Nanobody design against translation initiation factor IF-1

The target was translation initiation factor IF-1 from Myxococcia, a small protein that helps bacterial ribosomes begin protein synthesis. The site lay across several β-strands and nearby loops, combining hydrophobic side chains with mostly basic charged ones. All structures and binding outcomes described here were computed, not measured.

The target sequence, possibly a single domain of the protein, was: MSPERAGTVVQGRVAAVLPRGLFAVRTEGGKLVAGLGREAAHVVRVKPGDAVLVRLSPRDPTRGRIVGLAGPGEPPGKEDGR

The starting nanobody was: QVQLQESGGGLVQAGGSLRLSCAASGTILSFADMGWYRQAPGKERELVAGITSDGRTNYADSVKGRFTISRDNAKNTVYLQMNSLKPEDTAVYYCAVGFAVTTWRVSRFDYWGQGTQVTVSS

Predicted complex (target, then binder):
């Protein structure tokens, strides 16, 4: 069954920590504001400068939720953007 | 961290116009949703107009067609042009900033200005 789910996932970088658990994020597609998603509930701290993965809201690409970090801990052997 | 300064209020005769300004400081304001609220004596604070970070607007029914909200991102400023003013528009007008605002309820806004008085005489 199915899949999933709405919302494209994009990579961005945290520009600021905002009130109420929100984060300002810059991406190649523009600026957005994101909360921490349930997929990332175990992430201890998100801080300015972190690379993050954000699932965009279906109707508003300026909003989303962080679903994980995309920092240097990516698995070895991952192919680059071919 | 975000500071808001309203200006442009005052006394005006019914039918007149005023333009309110709210200058905001802070490097994150291009991410912000901004709004104007008003509160008359003895009444609850109510939405007048809001504008999202990407420019979408929302107006109270009582001001549609008379008031226009706009923003100048280069100056980090939001404006409220108020035309055809009526005595019932008399109130303290407040500028507010929030982020990822899904509704225009007061509780969704994190930073508030001190307010500017608008008085419309008949």
């Amino acid at each position: 069954m199915s899949p999933e789910r709405a919302g494209t996932v994009v990579q961005g970088r945290v520009a600021a920590v905002l009130p109420r658990g929100l984060f300002a994020v810059r991406t190649e597609g523009g600026k957005l504001v994101a909360g921490l998603g349930r997929e990332a509930a175990h992430v201890v701290r998100v801080k300015p400068g972190d690379a993050v993965l954000v699932r965009l809201s279906p109707r508003d690409p300026t909003r989303g939720r962080i679903v994980g970090l995309a920092g240097p801990g990516e698995p070895p052997g991952k192919e680059d953007g071919r | 961290q975000v500071q808001l300064q309203e200006s442009g209020g005052g006394l005006v005769q019914a039918g007149g116009s005023l333009r309110l300004s709210c200058a905001a400081s802070g490097t994150i304001l291009s991410f912000a949703d901004m709004g104007w609220y008003r509160q008359a004596p003895g009444k609850e604070r109510e939405l007048v107009a809001g504008i999202t970070s990407d420019g979408r607007t929302n107006y109270a029914d009582s001001v549609k067609g008379r008031f226009t909200i706009s923003r100048d991102n280069a100056k980090n400023t939001v404006y409220l042009q108020m035309n055809s003013l009526k005595p019932e528009d008399t109130a303290v007008y407040y500028c507010a900033v929030g982020f990822a605002v899904t509704t225009w309820r007061v509780s969704r806004f994190d930073y508030w200005g001190q307010g500017t008085q608008v008085t419309v005489s008949s």

Residues are numbered sequentially along each chain, not by an antibody scheme. Each variant was made from the baseline, meaning the best binder so far, and compared with it.

The first variant was D54→S/T102→Q. In the binder's CDR2, D54 rested against target T62, near the like-charged D60, while T102 in CDR3 grazed target R63. The pair was predicted to be tolerated, with no gain, and the baseline stayed. S54 made no lasting contact and Q102 remained marginal, so any relief of charge repulsion brought no net benefit here.

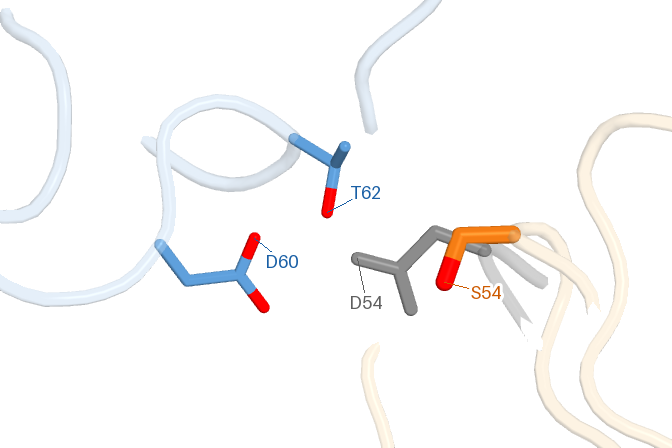
D54→S is shown near target D60 and T62, with the old side chain gray, the new one orange and target residues blue. In every panel, a dashed line is a polar contact in that particular model; the text follows the consensus of the predictions, so the two can differ.

D54→P/R56→F changed the same aspartate along with binder R56, which formed a salt bridge with target D60 but also lay near the positive target R63. This variant ranked about level with the baseline and was not kept. P54 sat against target T62, and F56 found no stable partner. Losing the salt bridge may have offset the removal of repulsive pairings.

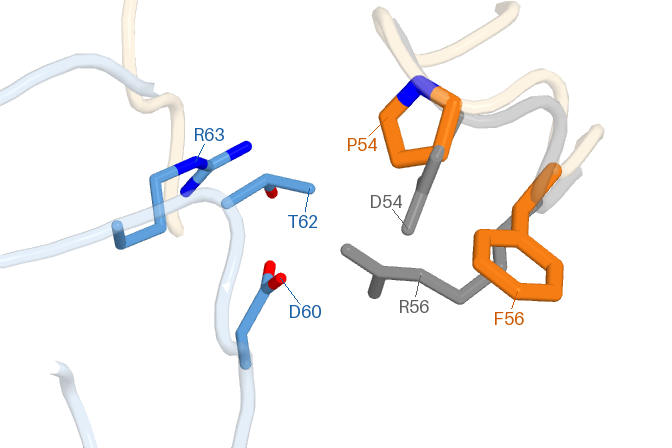
D54→P/R56→F is shown with target D60, T62 and R63.

In CDR3, A100→V/V101→F replaced an alanine that touched target V33 and a valine with a backbone hydrogen bond to target R63. The ranking was essentially unchanged, and the baseline stood. V100 now made the backbone bond and F101 lay against R63, while binder D54 lost its contact with target T62. The loop appeared able to accommodate larger side chains without profiting from them.

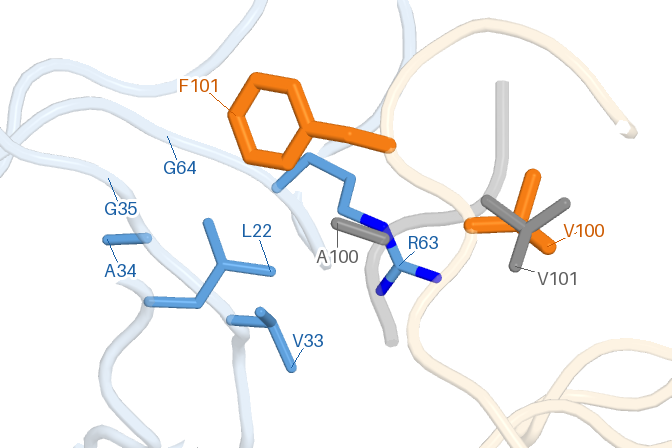
A100→V/V101→F is shown with target residues including L22, V33 and R63.

F31→E/R108→W came next. F31 in CDR1 covered a patch formed by target A15, A24, V25, R26, K31, L32 and V33, and R108 in CDR3 sat near the like-charged target R20. The pair was predicted to be severely damaging, and the binder could not be placed reliably. Putting a carboxylate on a largely nonpolar patch was a plausible cause, although the tryptophan may have contributed.

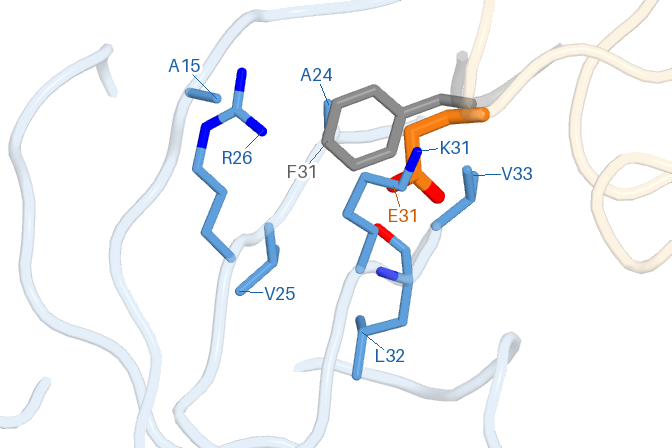
F31→E is laid onto the baseline pose, with target residues including A24, R26, K31 and V33.

S30→W/T52→L removed a CDR1 serine that touched and hydrogen-bonded to target K31, and a CDR2 threonine that only brushed target R63. It ranked worse. The model gave no dependable binding arrangement, so the cost could not be traced to either the lost hydroxyls or the added bulk.

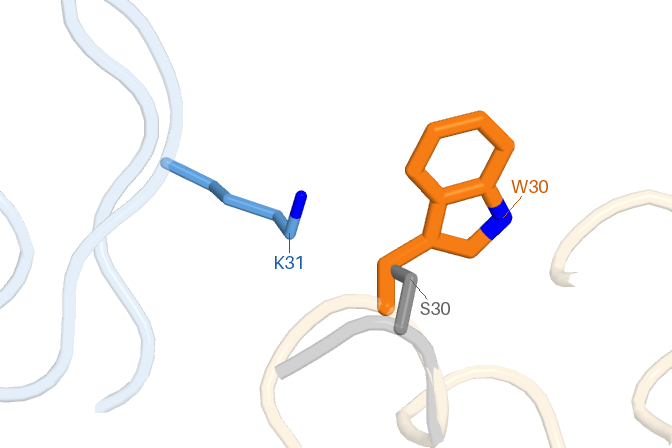
S30→W is shown beside target K31.

S30→W/F99→Y paired the same tryptophan with a mutation in CDR3, where F99 lay on target L18 and P19 and made a backbone hydrogen bond to R20. This variant also ranked worse. Y99 preserved those contacts, and W30 lay against target R26 and K31, with a backbone bond to the latter. However, binder I28 lost target L18, and binder F31 lost target R26. The tryptophan may have displaced its CDR1 neighbors, though its effect was not isolated.

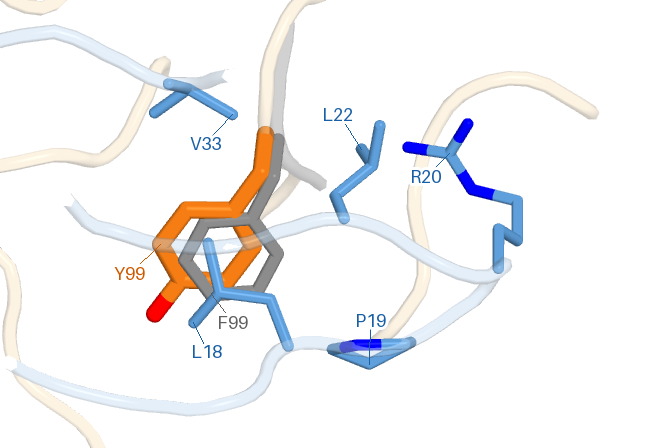
F99→Y is shown with target L18, P19, R20, L22 and V33.

R56→S/R108→E replaced two binder arginines, the first bridging to target D60 near R63 and the second lying near target R20. The combination was predicted to be advantageous and became the baseline. S56 had no persistent contact, while E108 made a backbone hydrogen bond to R20. Less positive charge facing the target's arginines probably outweighed the lost salt bridge, but neither mutation could be credited alone.

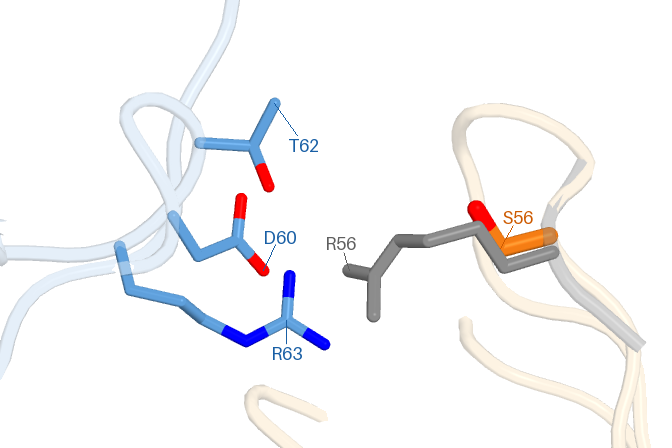
R56→S is shown with target D60, T62 and R63.

D54→S was then tried alone, with the binder's aspartate still close to target D60. It ranked better and was carried forward. S54 only skimmed target T62, suggesting that the gain came from relieving repulsion. The same mutation had brought no gain in the first variant, perhaps because binder R56 was then balancing the charge, or because Q102 masked the benefit.

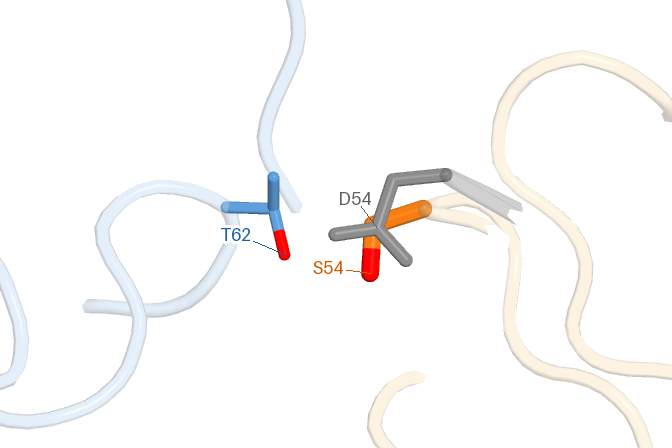
D54→S is shown beside target T62.

F99→T/A100→Q exchanged the aromatic ring on target L18 and P19 and the adjacent alanine, which in this baseline leaned on target R63. The variant ranked far worse, with no reliable model of the complex. A small polar threonine would be expected to cover the leucine and proline poorly, but the glutamine's share in the loss was unknown.

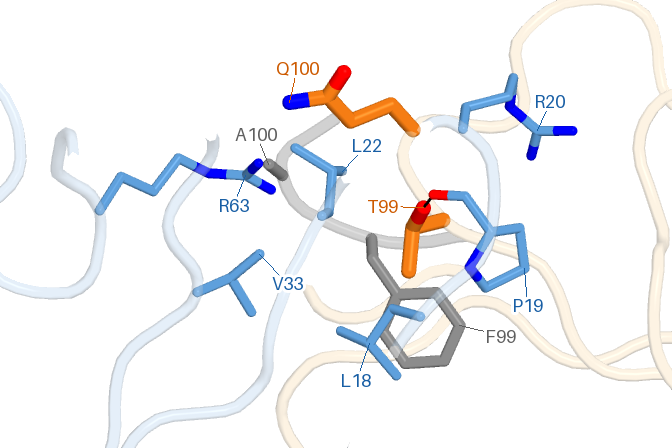
F99→T/A100→Q is shown with target residues including L18, P19, V33 and R63.

I28→V/A100→P shortened the CDR1 side chain touching target L18 and replaced the alanine beside target R63. The prediction was for severe damage, and the binder's position was uncertain. Proline might have distorted CDR3, or valine might have covered L18 less well, but this pair could not separate those explanations.

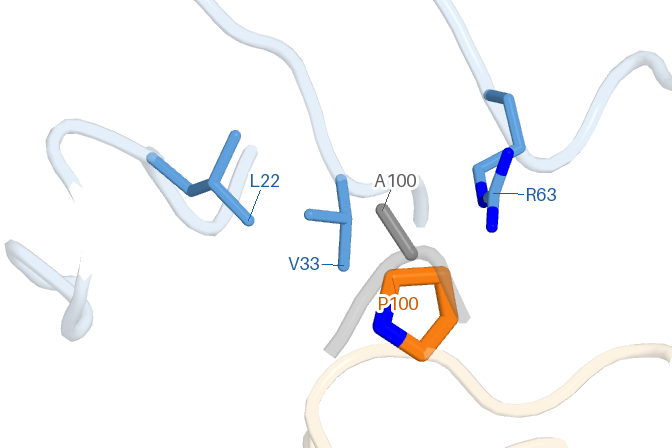
A100→P is shown with target L22, V33 and R63.

L29→S/T102→D altered a CDR1 leucine with no consistent target contact and the threonine at the edge of target R63. It ranked better and became the baseline. S29 still had no partner, D102 only grazed R63, and binder F31 lost its contact with target V25, so direct contacts did not explain the gain. Longer-range attraction between the new aspartate and R63 was one possibility.

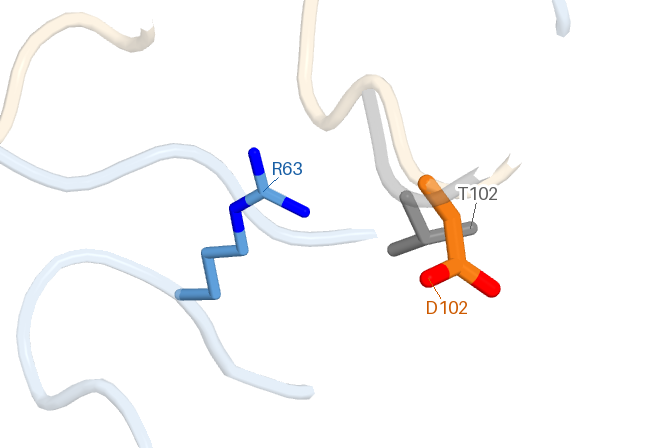
T102→D is shown beside target R63.

The single mutation F31→L replaced the binder ring lying on target A24, R26, K31, L32 and V33. It was predicted to be damaging. Leucine held most of the patch but no longer reached R26, and binder S30 lost a hydrogen bond to target K31. Hydrophobicity alone seemed insufficient here, with the broad phenyl ring probably filling the surface better and steadying its neighbor.

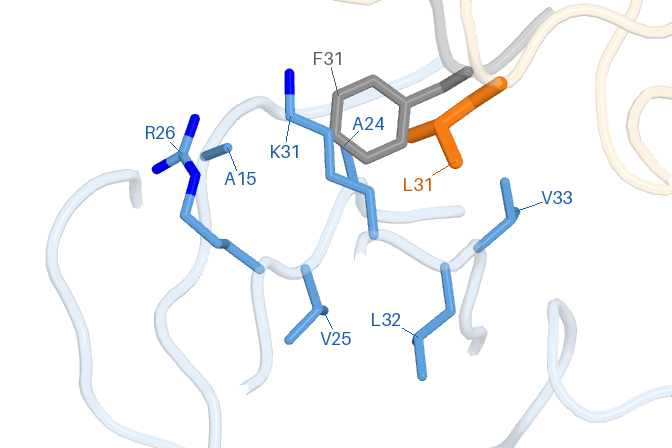
F31→L is shown with target residues including A24, R26, K31, L32 and V33.

In A100→V/D110→H, the alanine had been in light contact with target L22, V33 and R63, while the aspartate touched target P19 and formed a salt bridge with R20. The variant ranked far below the baseline and yielded no trustworthy pose. Since V100 had been tolerated in an earlier pair, loss of the salt bridge was the likelier cause.

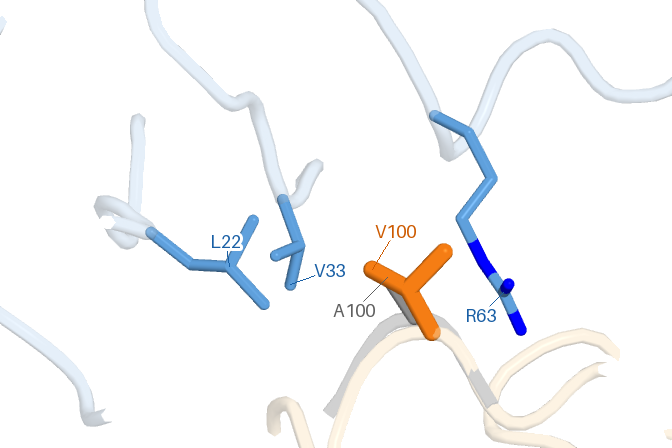
A100→V is shown with target L22, V33 and R63.

S107→Y enlarged a CDR3 residue that just reached target R20. It ranked worse. The tyrosine made no sustained contact, and binder E108 lost its backbone bond to R20. The backbone bond to target R63 shifted from binder V101 to A100, and V101 settled against target L22 and V33. The larger residue seemed to rearrange the loop at a net cost.

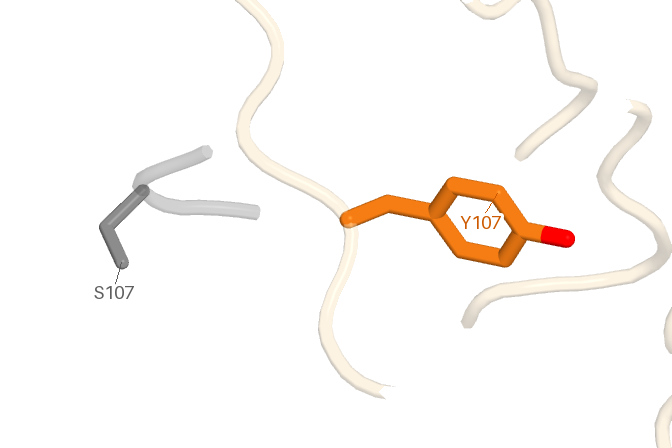
S107→Y is shown with the baseline binder laid onto the new pose and no target residue close enough to draw.

I28→V/V101→G trimmed the isoleucine on target L18 and the valine whose backbone bonded to target R63. Together they were predicted to be highly damaging. V28 still touched L18, and binder F31 regained target V25, but G101 lost the hydrogen bond and scarcely reached R63. This pointed to glycine loosening CDR3, although both variants containing V28 fared badly and its role remained open.

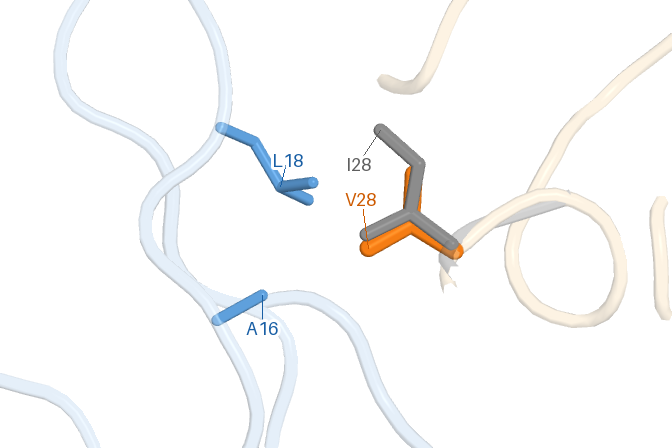
I28→V is shown with target A16 and L18.

A100→Y placed a large ring where the binder's alanine lightly met target L22, V33 and R63. It was predicted to be tolerated, ranking about the same, and was not adopted. Y100 made fuller contact with those residues. There was evidently room for it, but the added packing brought no computed advantage.

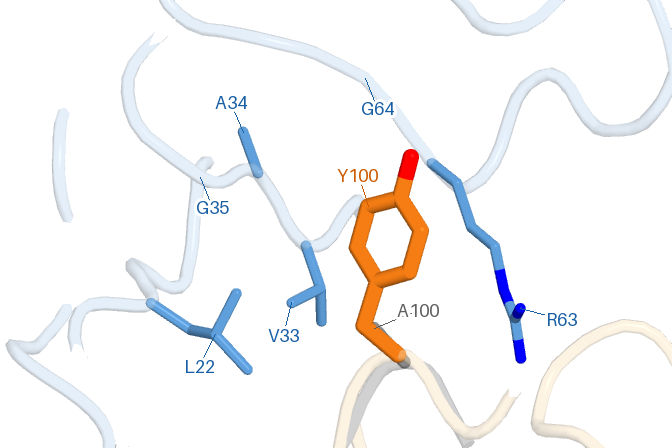
A100→Y is shown with target residues including L22, V33 and R63.

A100→P, on its own, replaced the same lightly engaged alanine. It ranked far worse. P100 lay against target R63, binder F31 gained target A15, and binder D102 formed a salt bridge with R63, so the contacts did not account for the result. Because valine and tyrosine had been accommodated here, proline's restricted backbone and missing amide hydrogen were more plausible causes than size. This could also explain the earlier I28→V/A100→P result.

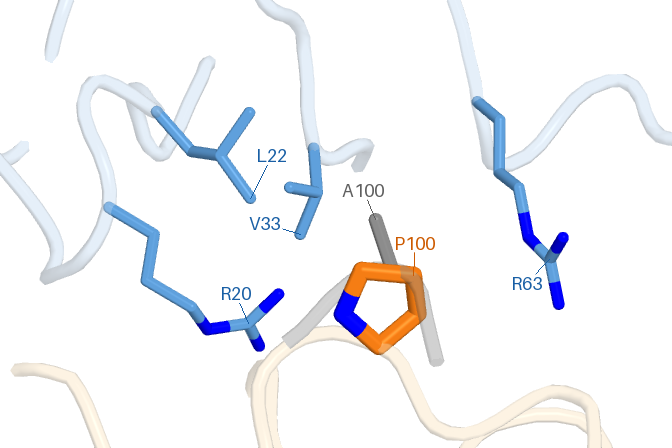
A100→P is shown with target R20, L22, V33 and R63.

S54→Y/D110→Q changed a serine at the fringe of target D60 and T62, and the aspartate that touched target P19 and paired with R20. The variant was predicted to be strongly damaging, and its placement was unreliable. Both variants that removed D110 had thus ranked far worse, consistent with a need for its charge, although crowding by Y54 could not be excluded.

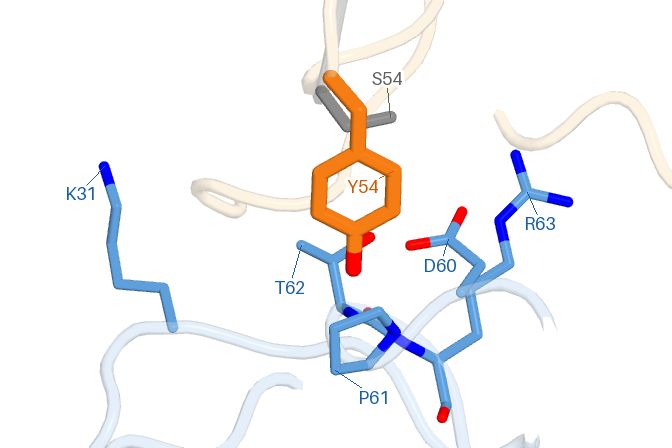
S54→Y is laid onto the baseline pose, with target K31, D60, P61, T62 and R63.

The best design overall carried L29→S/D54→S/R56→S/T102→D/R108→E. It ranked far better than the starting nanobody, and its interface was predicted with confidence.

Its sequence was: QVQLQESGGGLVQAGGSLRLSCAASGTISSFADMGWYRQAPGKERELVAGITSSGSTNYADSVKGRFTISRDNAKNTVYLQMNSLKPEDTAVYYCAVGFAVDTWRVSEFDYWGQGTQVTVSS

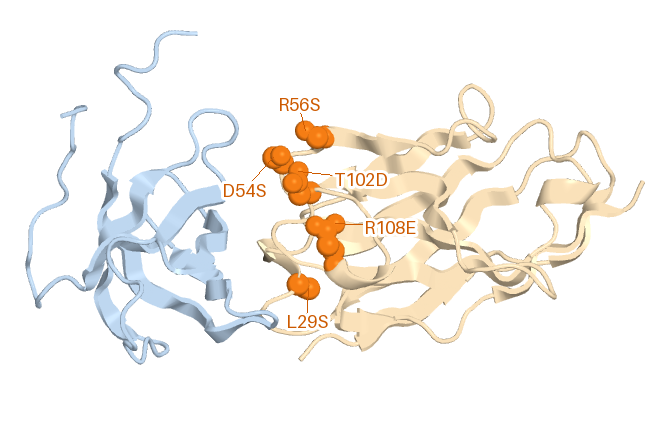
The whole final complex is shown with the target pale blue, the binder pale orange and the side chains that differ from the start as orange spheres.

The predictions favored a binder that covered two nonpolar patches on this target. Binder F31 lay on target A24, R26, K31, L32 and V33, where phenylalanine was preferred to leucine. Binder I28, F99 and Y111 together covered target L18 and P19, with an aromatic residue apparently preferred at position 99. Around these patches, the small polar binder S30 hydrogen-bonded to target K31, the acidic binder D33 and D110 paired with target R63 and R20, and binder V101 and E108 made backbone bonds to those same arginines. D33 and Y111 were never varied, and the evidence for I28, S30, F99, V101 and D110 came from paired mutations.

At the rim, the predictions favored serines at binder positions 54 and 56, facing the mixed charges of target D60 and R63, and acidic residues at 102 and 108, near the target's arginines. Of these mutations, only D54→S was tested alone. The predictions disfavored a smaller residue at binder position 31, proline at 100 and tyrosine at 107. Less directly, they also argued against tryptophan at 30, glycine at 101, and losing either the ring at 99 or the negative charge at 110.